User: A phenylalanine on an exposed helix marks the site where a nanobody meets this target, a bacterial four helix bundle protein. How do the two fit together?

Target: MEERYSLTDQIRRSSRSVAANLAEAYRKRRYPKAFVSKLSDAEGEAAETQVWLQFARSFGYLSQDEEQHLSSLYDQIIGKIVTMINAPEKWSL

Starting nanobody: QVKLQESGGGLVQPGGSLRLSCASSVPISSFSAMGWYRQAPGKQRELVAGIAKAGATIYADSVKGRFTISRDDAKNTVFLQMNSLTTEDTAVYYCNADSTTSSSHRQYWGQGTQVTVSS

Structure prediction before any mutation:
């Protein structure tokens, strides 16, 4: 019981941090180094969220299908972040 | 090639303590998470404790308060301090590492170390 709520809190924290870092990156897009730095933070938080989802499946709190579905959403987010990191000038306008 | 090597298992009396170590052939900072699993005879392997790269930890309810996972990045080692052991903690303990990158998800497993709690 307690570990389920602790795990849920970790998932909520890391997933919300993805959104926060992306919003901050957008605010800093005319500064390429800062933009890339915040995007890298968001990528790290997205990868961490996938780890917490894997632990949730391992504890039986998520089914394999639920974990796979949620993880695939973070794979898509990570893919988009990487595209922006590789061409930051395209976003600075 | 990533290799994980567990050590510190053995025979211990109920109420005793053991400290398991998991040494990695690569920097553990390259993993997004590491953990300890255990498997008793005839049972499924279960997660005992996990630690994220940033240091946040998670424990199975059955070991919370008795076991502590920790990491030492300079030694490329993850530890499991096991206190107040009972016969129900008897199992093979496996180290696990998760390497999640933008292009792949890979898990690595050690070969396991036996922990036997018996009087």
């Amino acid at each position: 019981m307690e570990e389920r709520y602790s795990l849920t809190d970790q998932i909520r924290r890391s997933s919300r941090s993805v959104a926060a870092n992306l919003a901050e990156a957008y605010r800093k897009r005319r500064y390429p180094k800062a933009f890339v730095s915040k995007l890298s933070d968001a990528e790290g938080e997205a990868a961490e969220t996938q780890v917490w989802l894997q632990f949730a499946r391992s504890f039986g709190y998520l089914s394999q299908d639920e974990e796979q579905h949620l993880s695939s959403l973070y794979d898509q987010i990570i893919g988009k972040i990487v595209t922006m990191i590789n061409a930051p000038e395209k976003w600075s306008l | 090639q990533v290799k994980l090597q567990e050590s510190g298992g053995g025979l211990v009396q109920p109420g005793g303590s053991l400290r398991l170590s998991c040494a990695s052939s690569v920097p553990i900072s390259s993993f997004s998470a590491m953990g300890w699993y255990r498997q008793a005879p005839g049972k499924q392997r279960e997660l005992v404790a996990g630690i994220a790269k940033a240091g946040a930890t998670i424990y199975a309810d059955s070991v919370k308060g008795r076991f502590t996972i920790s990491r030492d990045d300079a030694k490329n080692t993850v530890f499991l301090q096991m206190n107040s052991l009972t016969t129900e903690d008897t199992a093979v303990y496996y180290c696990n590492a998760d390497s999640t990158t933008s292009s792949s998800h890979r898990q690595y497993w050690g070969q396991g170390t036996q922990v036997t709690v018996s009087s």

Reply: Every structure and outcome here is a computational prediction, and none comes from an assay. Numbering runs sequentially along each chain, not by an antibody scheme.

That phenylalanine is target Phe55, which forms a hydrophobic patch with Val51, Trp52 and Phe59. The binder covers it with Ala33 in CDR1, Ala52, Ala56 and Ile58 in CDR2, and framework Leu47 and Ala60. Around it, binder Tyr37 and His105 hydrogen-bond to target Ser58 and Asp75 respectively, and binder Lys64 forms salt bridges with target Glu2 and Glu3.

User: What does editing binder glycine 50 to tryptophan do?

Reply: The candidate is less likely to bind than the start, by the model. Gly50, in CDR2, only grazes target Phe55, and with tryptophan there is no reliable pose. The large indole may not fit.

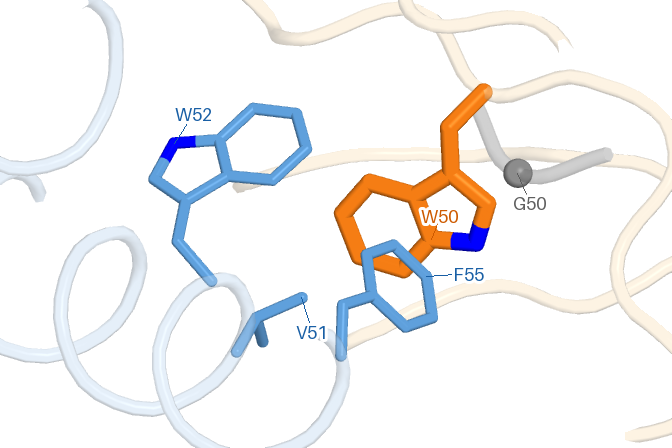
Glycine 50 to tryptophan, with the old residue gray, the new orange, and target Val51, Trp52 and Phe55 blue. The close-ups each come from a single predicted structure, whose polar contacts are dashed; a bond that most other predictions lack is treated as absent in the text.

User: And glycine 50 to histidine?

Reply: The modelled interface deteriorates. The light touch on target Phe55 gives way to an uncertain placement, suggesting that a smaller, more polar ring is also hard to accommodate.

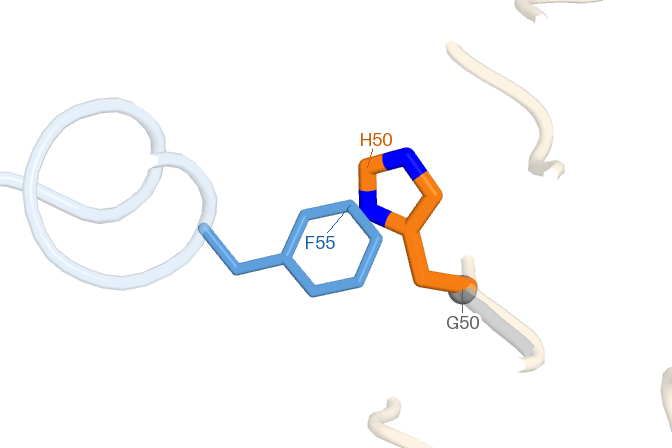
Glycine 50 to histidine, laid onto the earlier pose beside target Phe55.

User: What about glycine 50 to tyrosine?

Reply: This candidate is also less likely to bind, by the model. Tyrosine could in principle stack against target Phe55, but no dependable arrangement emerges.

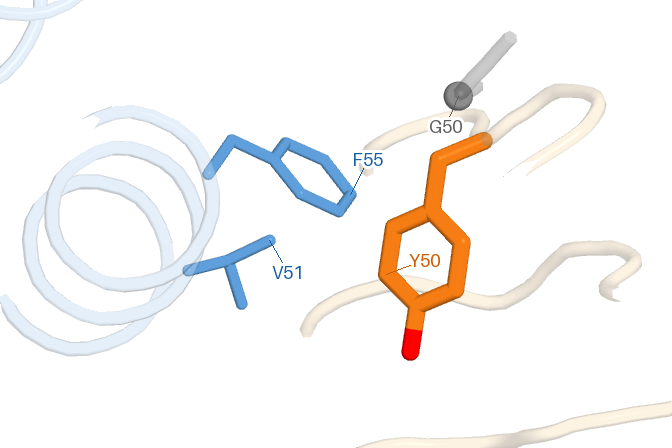
Glycine 50 to tyrosine, with target Val51 and Phe55.

User: In CDR3, how does glutamine 107 to aspartate fare?

Reply: The modelled interface deteriorates. Glutamine just reaches target Gln54, while the variant has no settled pose. A shorter, charged side chain may be a poorer partner for that amide.

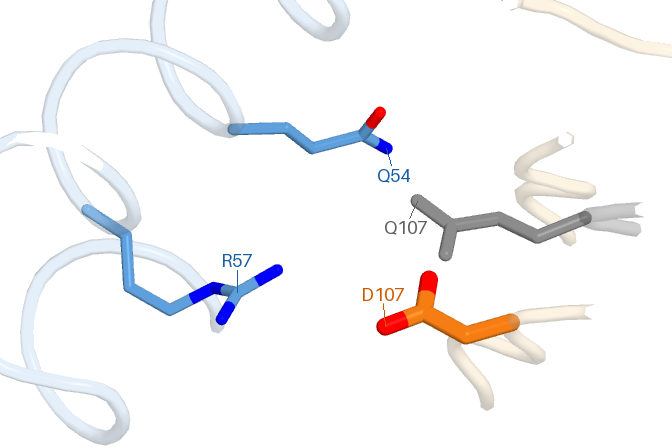
Glutamine 107 to aspartate, with target Gln54 and Arg57.

User: What follows from alanine 33 to leucine?

Reply: By the model, binding becomes less likely. Alanine's methyl rests against target Val51 and Phe55, and with leucine the binder cannot be placed reliably, perhaps for lack of room.

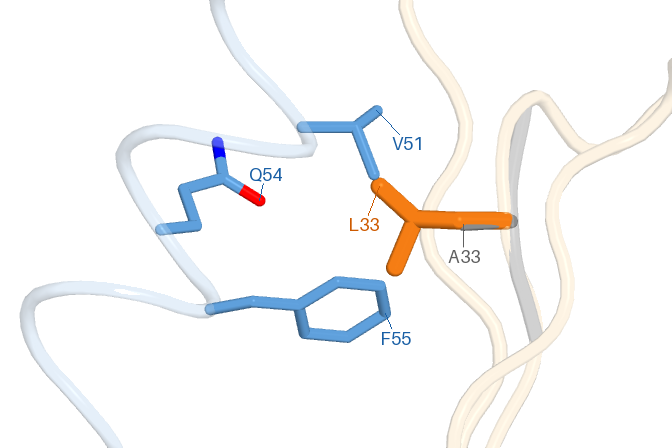
Alanine 33 to leucine, laid onto the earlier pose with target Val51, Gln54 and Phe55.

User: And glycine 50 to alanine?

Reply: The modelled interface deteriorates, and the pose is uncertain. Since a single methyl does harm, as the rings do, the close approach to target Phe55 probably needs glycine's size or its backbone freedom.

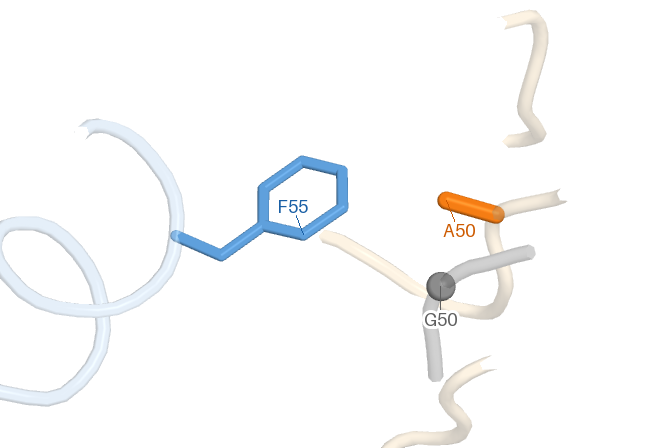
Glycine 50 to alanine, beside target Phe55.

User: What does alanine 52 to arginine do?

Reply: The candidate is less likely to bind, by the model. Alanine lies against target Trp52, whereas arginine yields no trustworthy pose. A long, charged chain may disrupt that compact nonpolar contact.

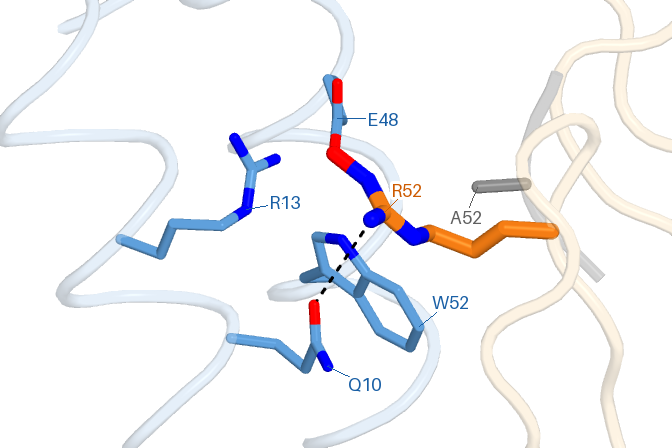
Alanine 52 to arginine, with target Gln10, Arg13, Glu48 and Trp52.

User: How about methionine 34 to leucine, in CDR1?

Reply: The modelled interface holds about level, so the start remains the running best. Either residue only skims target Phe55, and binder Ile58 loses its contact with target Ser6 at no evident cost.

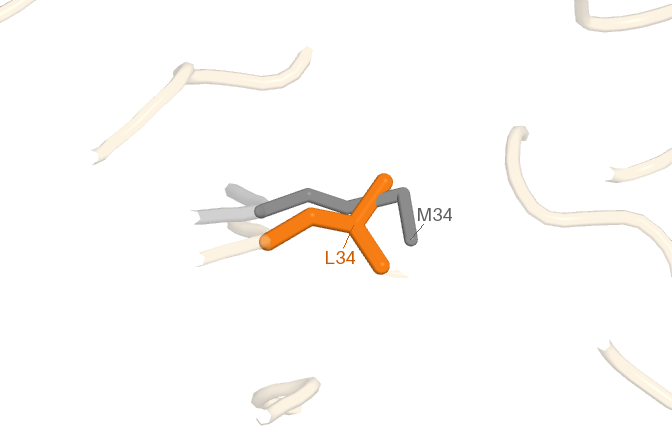
Methionine 34 to leucine, with no target residue near enough to draw.

User: And aspartate 98 to valine, in CDR3?

Reply: The candidate is about as likely to bind, by the model, and the edit is not kept. Aspartate brushes target Gln54, but the valine pose is too uncertain for contacts to explain the result.

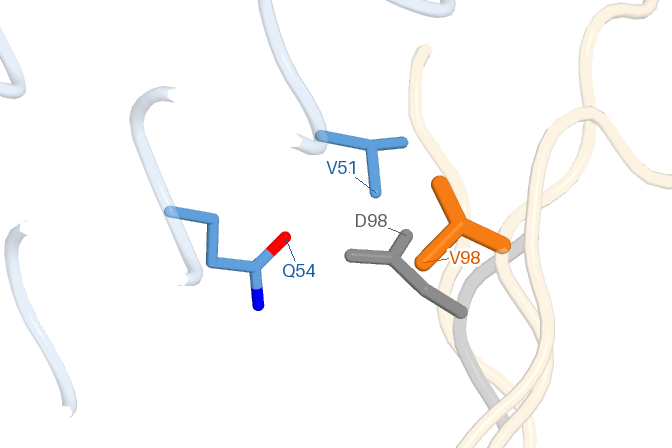
Aspartate 98 to valine, with target Val51 and Gln54.

User: What about aspartate 98 to leucine?

Reply: The modelled interface improves, making this the running best. Where aspartate hardly meets target Gln54, leucine packs against both it and Val51. Valine also removes the charge yet brings no gain, so leucine's longer reach probably matters.

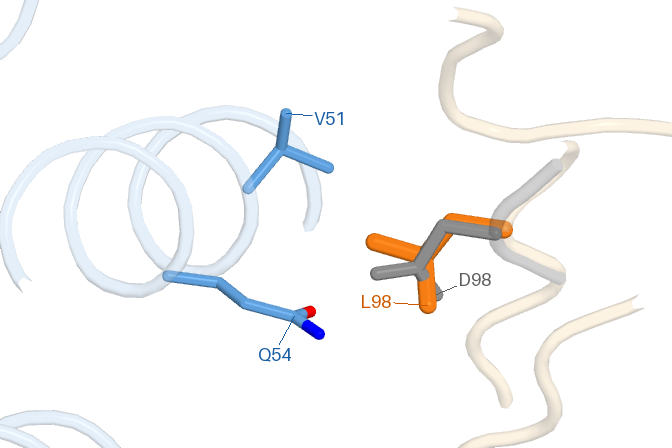
Aspartate 98 to leucine, with target Val51 and Gln54.

User: With binder Leu98 in place, what does histidine 105 to arginine do?

Reply: The modelled interface is about as good as before, and histidine stays. Its hydrogen bond from CDR3 to target Asp75 becomes a salt bridge, whose benefit may be offset by the cost of desolvating and ordering arginine.

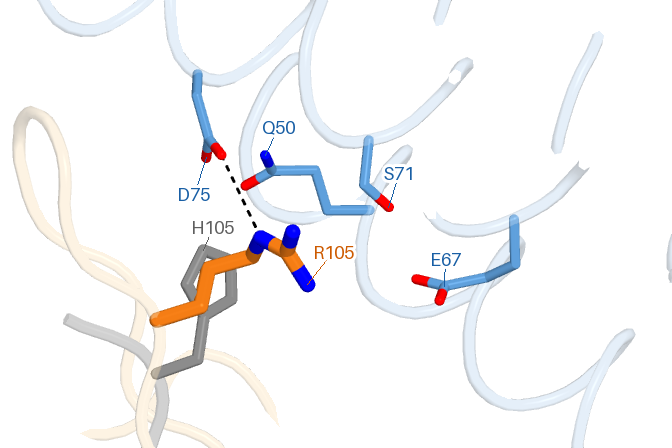
Histidine 105 to arginine, with target Gln50, Glu67, Ser71 and Asp75.

User: And isoleucine 58 to methionine?

Reply: The candidate is less likely to bind, by the model. Isoleucine nestles among target Glu3, Ser6, Leu7, Trp52, Phe55 and Phe59, while methionine leaves the pose unresolved. A stiff, branched side chain may fill this spot better than a flexible one.

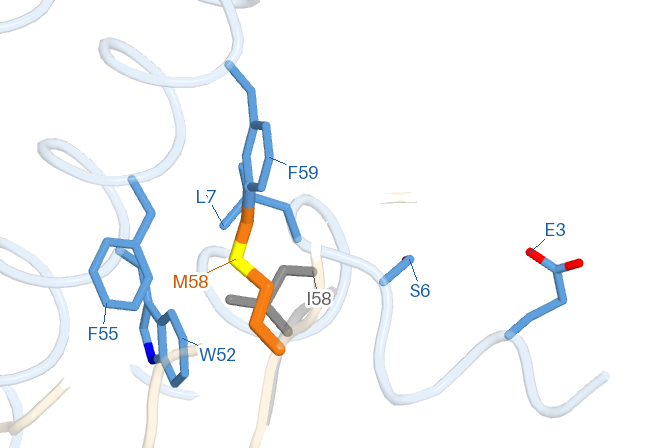
Isoleucine 58 to methionine, with target Glu3, Ser6, Leu7, Trp52, Phe55 and Phe59.

User: How does serine 103 to leucine fare, in CDR3?

Reply: By the model, the chance of binding is much the same, and the edit is dropped. Serine has no lasting target contact, and leucine merely grazes target Asp75, whose charge offers a hydrocarbon little.

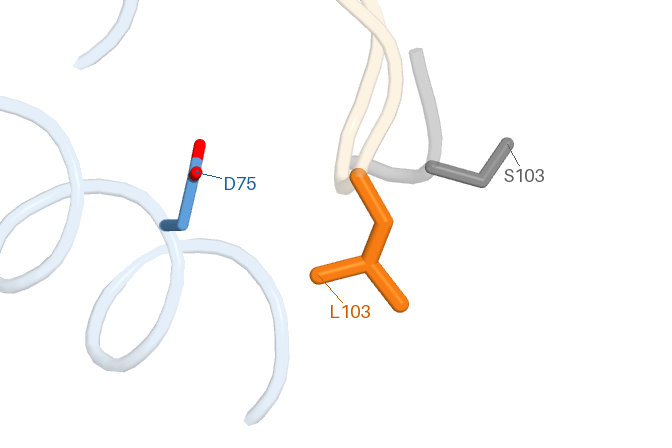
Serine 103 to leucine, beside target Asp75.

User: What about alanine 33 to valine?

Reply: The modelled interface deteriorates sharply. Alanine's fit against target Val51 and Phe55 gives way to an unreliable pose. As with leucine here, crowding is the likely cause, perhaps aggravated by branching next to the backbone.

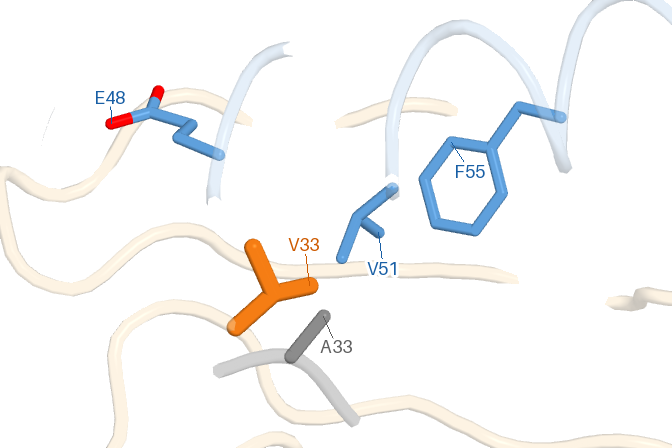
Alanine 33 to valine, with target Glu48, Val51 and Phe55.

User: And threonine 100 to phenylalanine, in CDR3?

Reply: The candidate is more likely to bind, by the model, so Phe100 joins Leu98 in the running best. Threonine only skirts target Ala47 and Gln50, whereas phenylalanine lies against Gln50, Val51 and Gln54. Its broad ring plausibly buries more of that helix face.

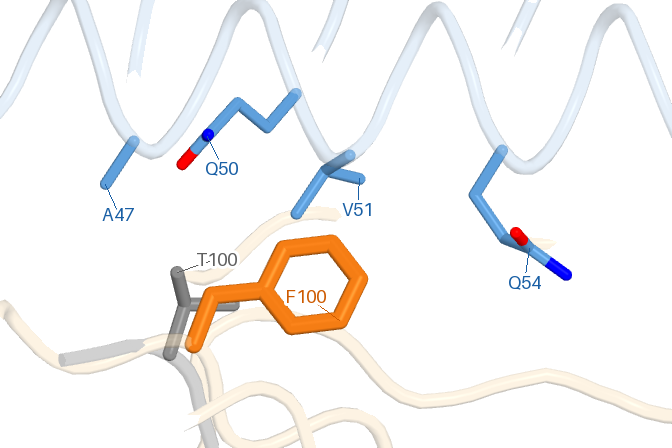
Threonine 100 to phenylalanine, with target Ala47, Gln50, Val51 and Gln54.

User: What does alanine 33 to glycine do?

Reply: The modelled interface improves, and the running best takes this edit too. Alanine's packing against target Val51 and Phe55 shrinks to a light touch on Val51. Elsewhere, binder Gln107 gains a hydrogen bond to target Gln54, and binder His105 settles against target Asp75. Binder Ile58 and Phe100 lose their packing with target Phe59 and Gln54 respectively. Removing the methyl may let the binder seat differently, which fits the harm from larger residues here.

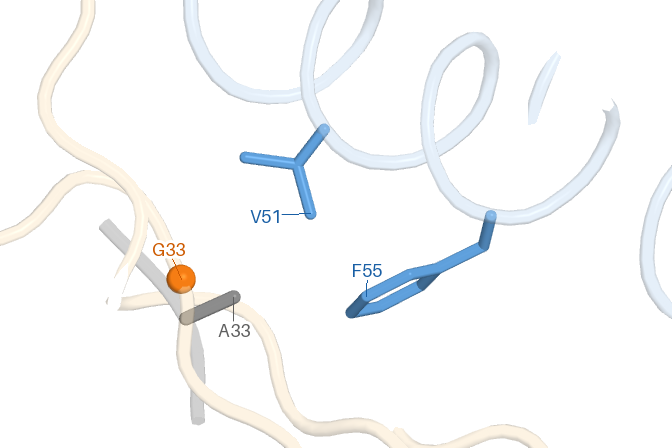
Alanine 33 to glycine, with target Val51 and Phe55.

User: How about serine 32 to tyrosine, in CDR1?

Reply: The candidate is less likely to bind, by the model. Serine lightly touches target Ala47 and Val51, and tyrosine presses on Ala47. Binder Ile58 gains contact with target Glu3 and Phe59, and binder Lys64 with Glu3. However, binder Asp61 loses its packing against target Met1 and Glu2 and its hydrogen bond to the Glu2 backbone. The ring may shift the binder at that edge's expense.

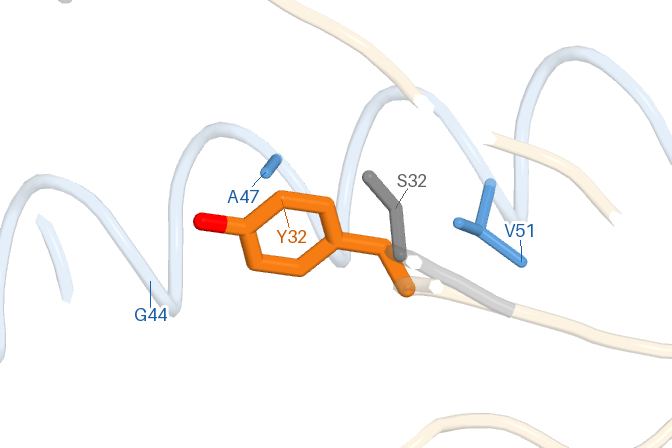
Serine 32 to tyrosine, with target Gly44, Ala47 and Val51.

User: And isoleucine 51 to proline, in CDR2?

Reply: The modelled interface deteriorates greatly, leaving no credible pose. Isoleucine scarcely contacts target Phe55, so the damage is probably structural. Proline restricts the backbone and removes a hydrogen-bond donor, which could distort the strand carrying binder Gly50 and Ala52.

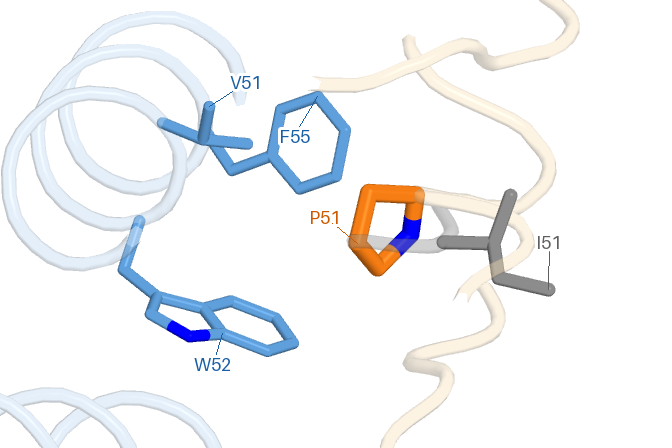
Isoleucine 51 to proline, with target Val51, Trp52 and Phe55.

User: Which design is best overall?

Reply: It combines aspartate 98 to leucine, threonine 100 to phenylalanine and alanine 33 to glycine. By the model, it is far more likely to bind than the start, and its interface is predicted with confidence.

Final nanobody: QVKLQESGGGLVQPGGSLRLSCASSVPISSFSGMGWYRQAPGKQRELVAGIAKAGATIYADSVKGRFTISRDDAKNTVFLQMNSLTTEDTAVYYCNALSFTSSSHRQYWGQGTQVTVSS

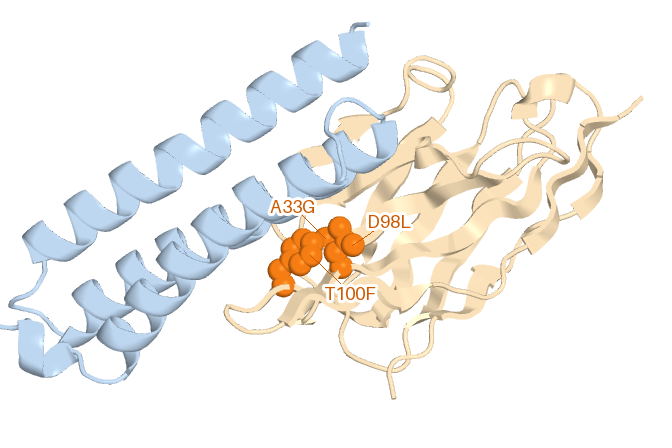
The final complex, with the target pale blue, the binder pale orange and the changed side chains as orange spheres.

User: What does this target want from a binder?

Reply: The predictions favor close nonpolar cover of target Trp52, Phe55 and Phe59, supplied by binder Leu47, branched Ile58 and small alanines at 52, 56 and 60. They also favor larger hydrophobic residues in CDR3, with Leu98 against target Val51, Gln54 and Phe55, and Phe100 against target Gln50 and Val51.

Polar side chains hold the modelled rim. Binder Tyr37, His105 and Gln107 hydrogen-bond to target Ser58, Asp75 and Gln54 respectively, and binder Asp61 to the backbone of target Glu2 and Glu3.

At binder positions 33 and 50, glycine is favored over every alternative tried, so sparse contact need not mean room to fill. The predictions also argue against tyrosine at binder position 32, proline at 51, arginine at 52, methionine at 58 and aspartate at 107.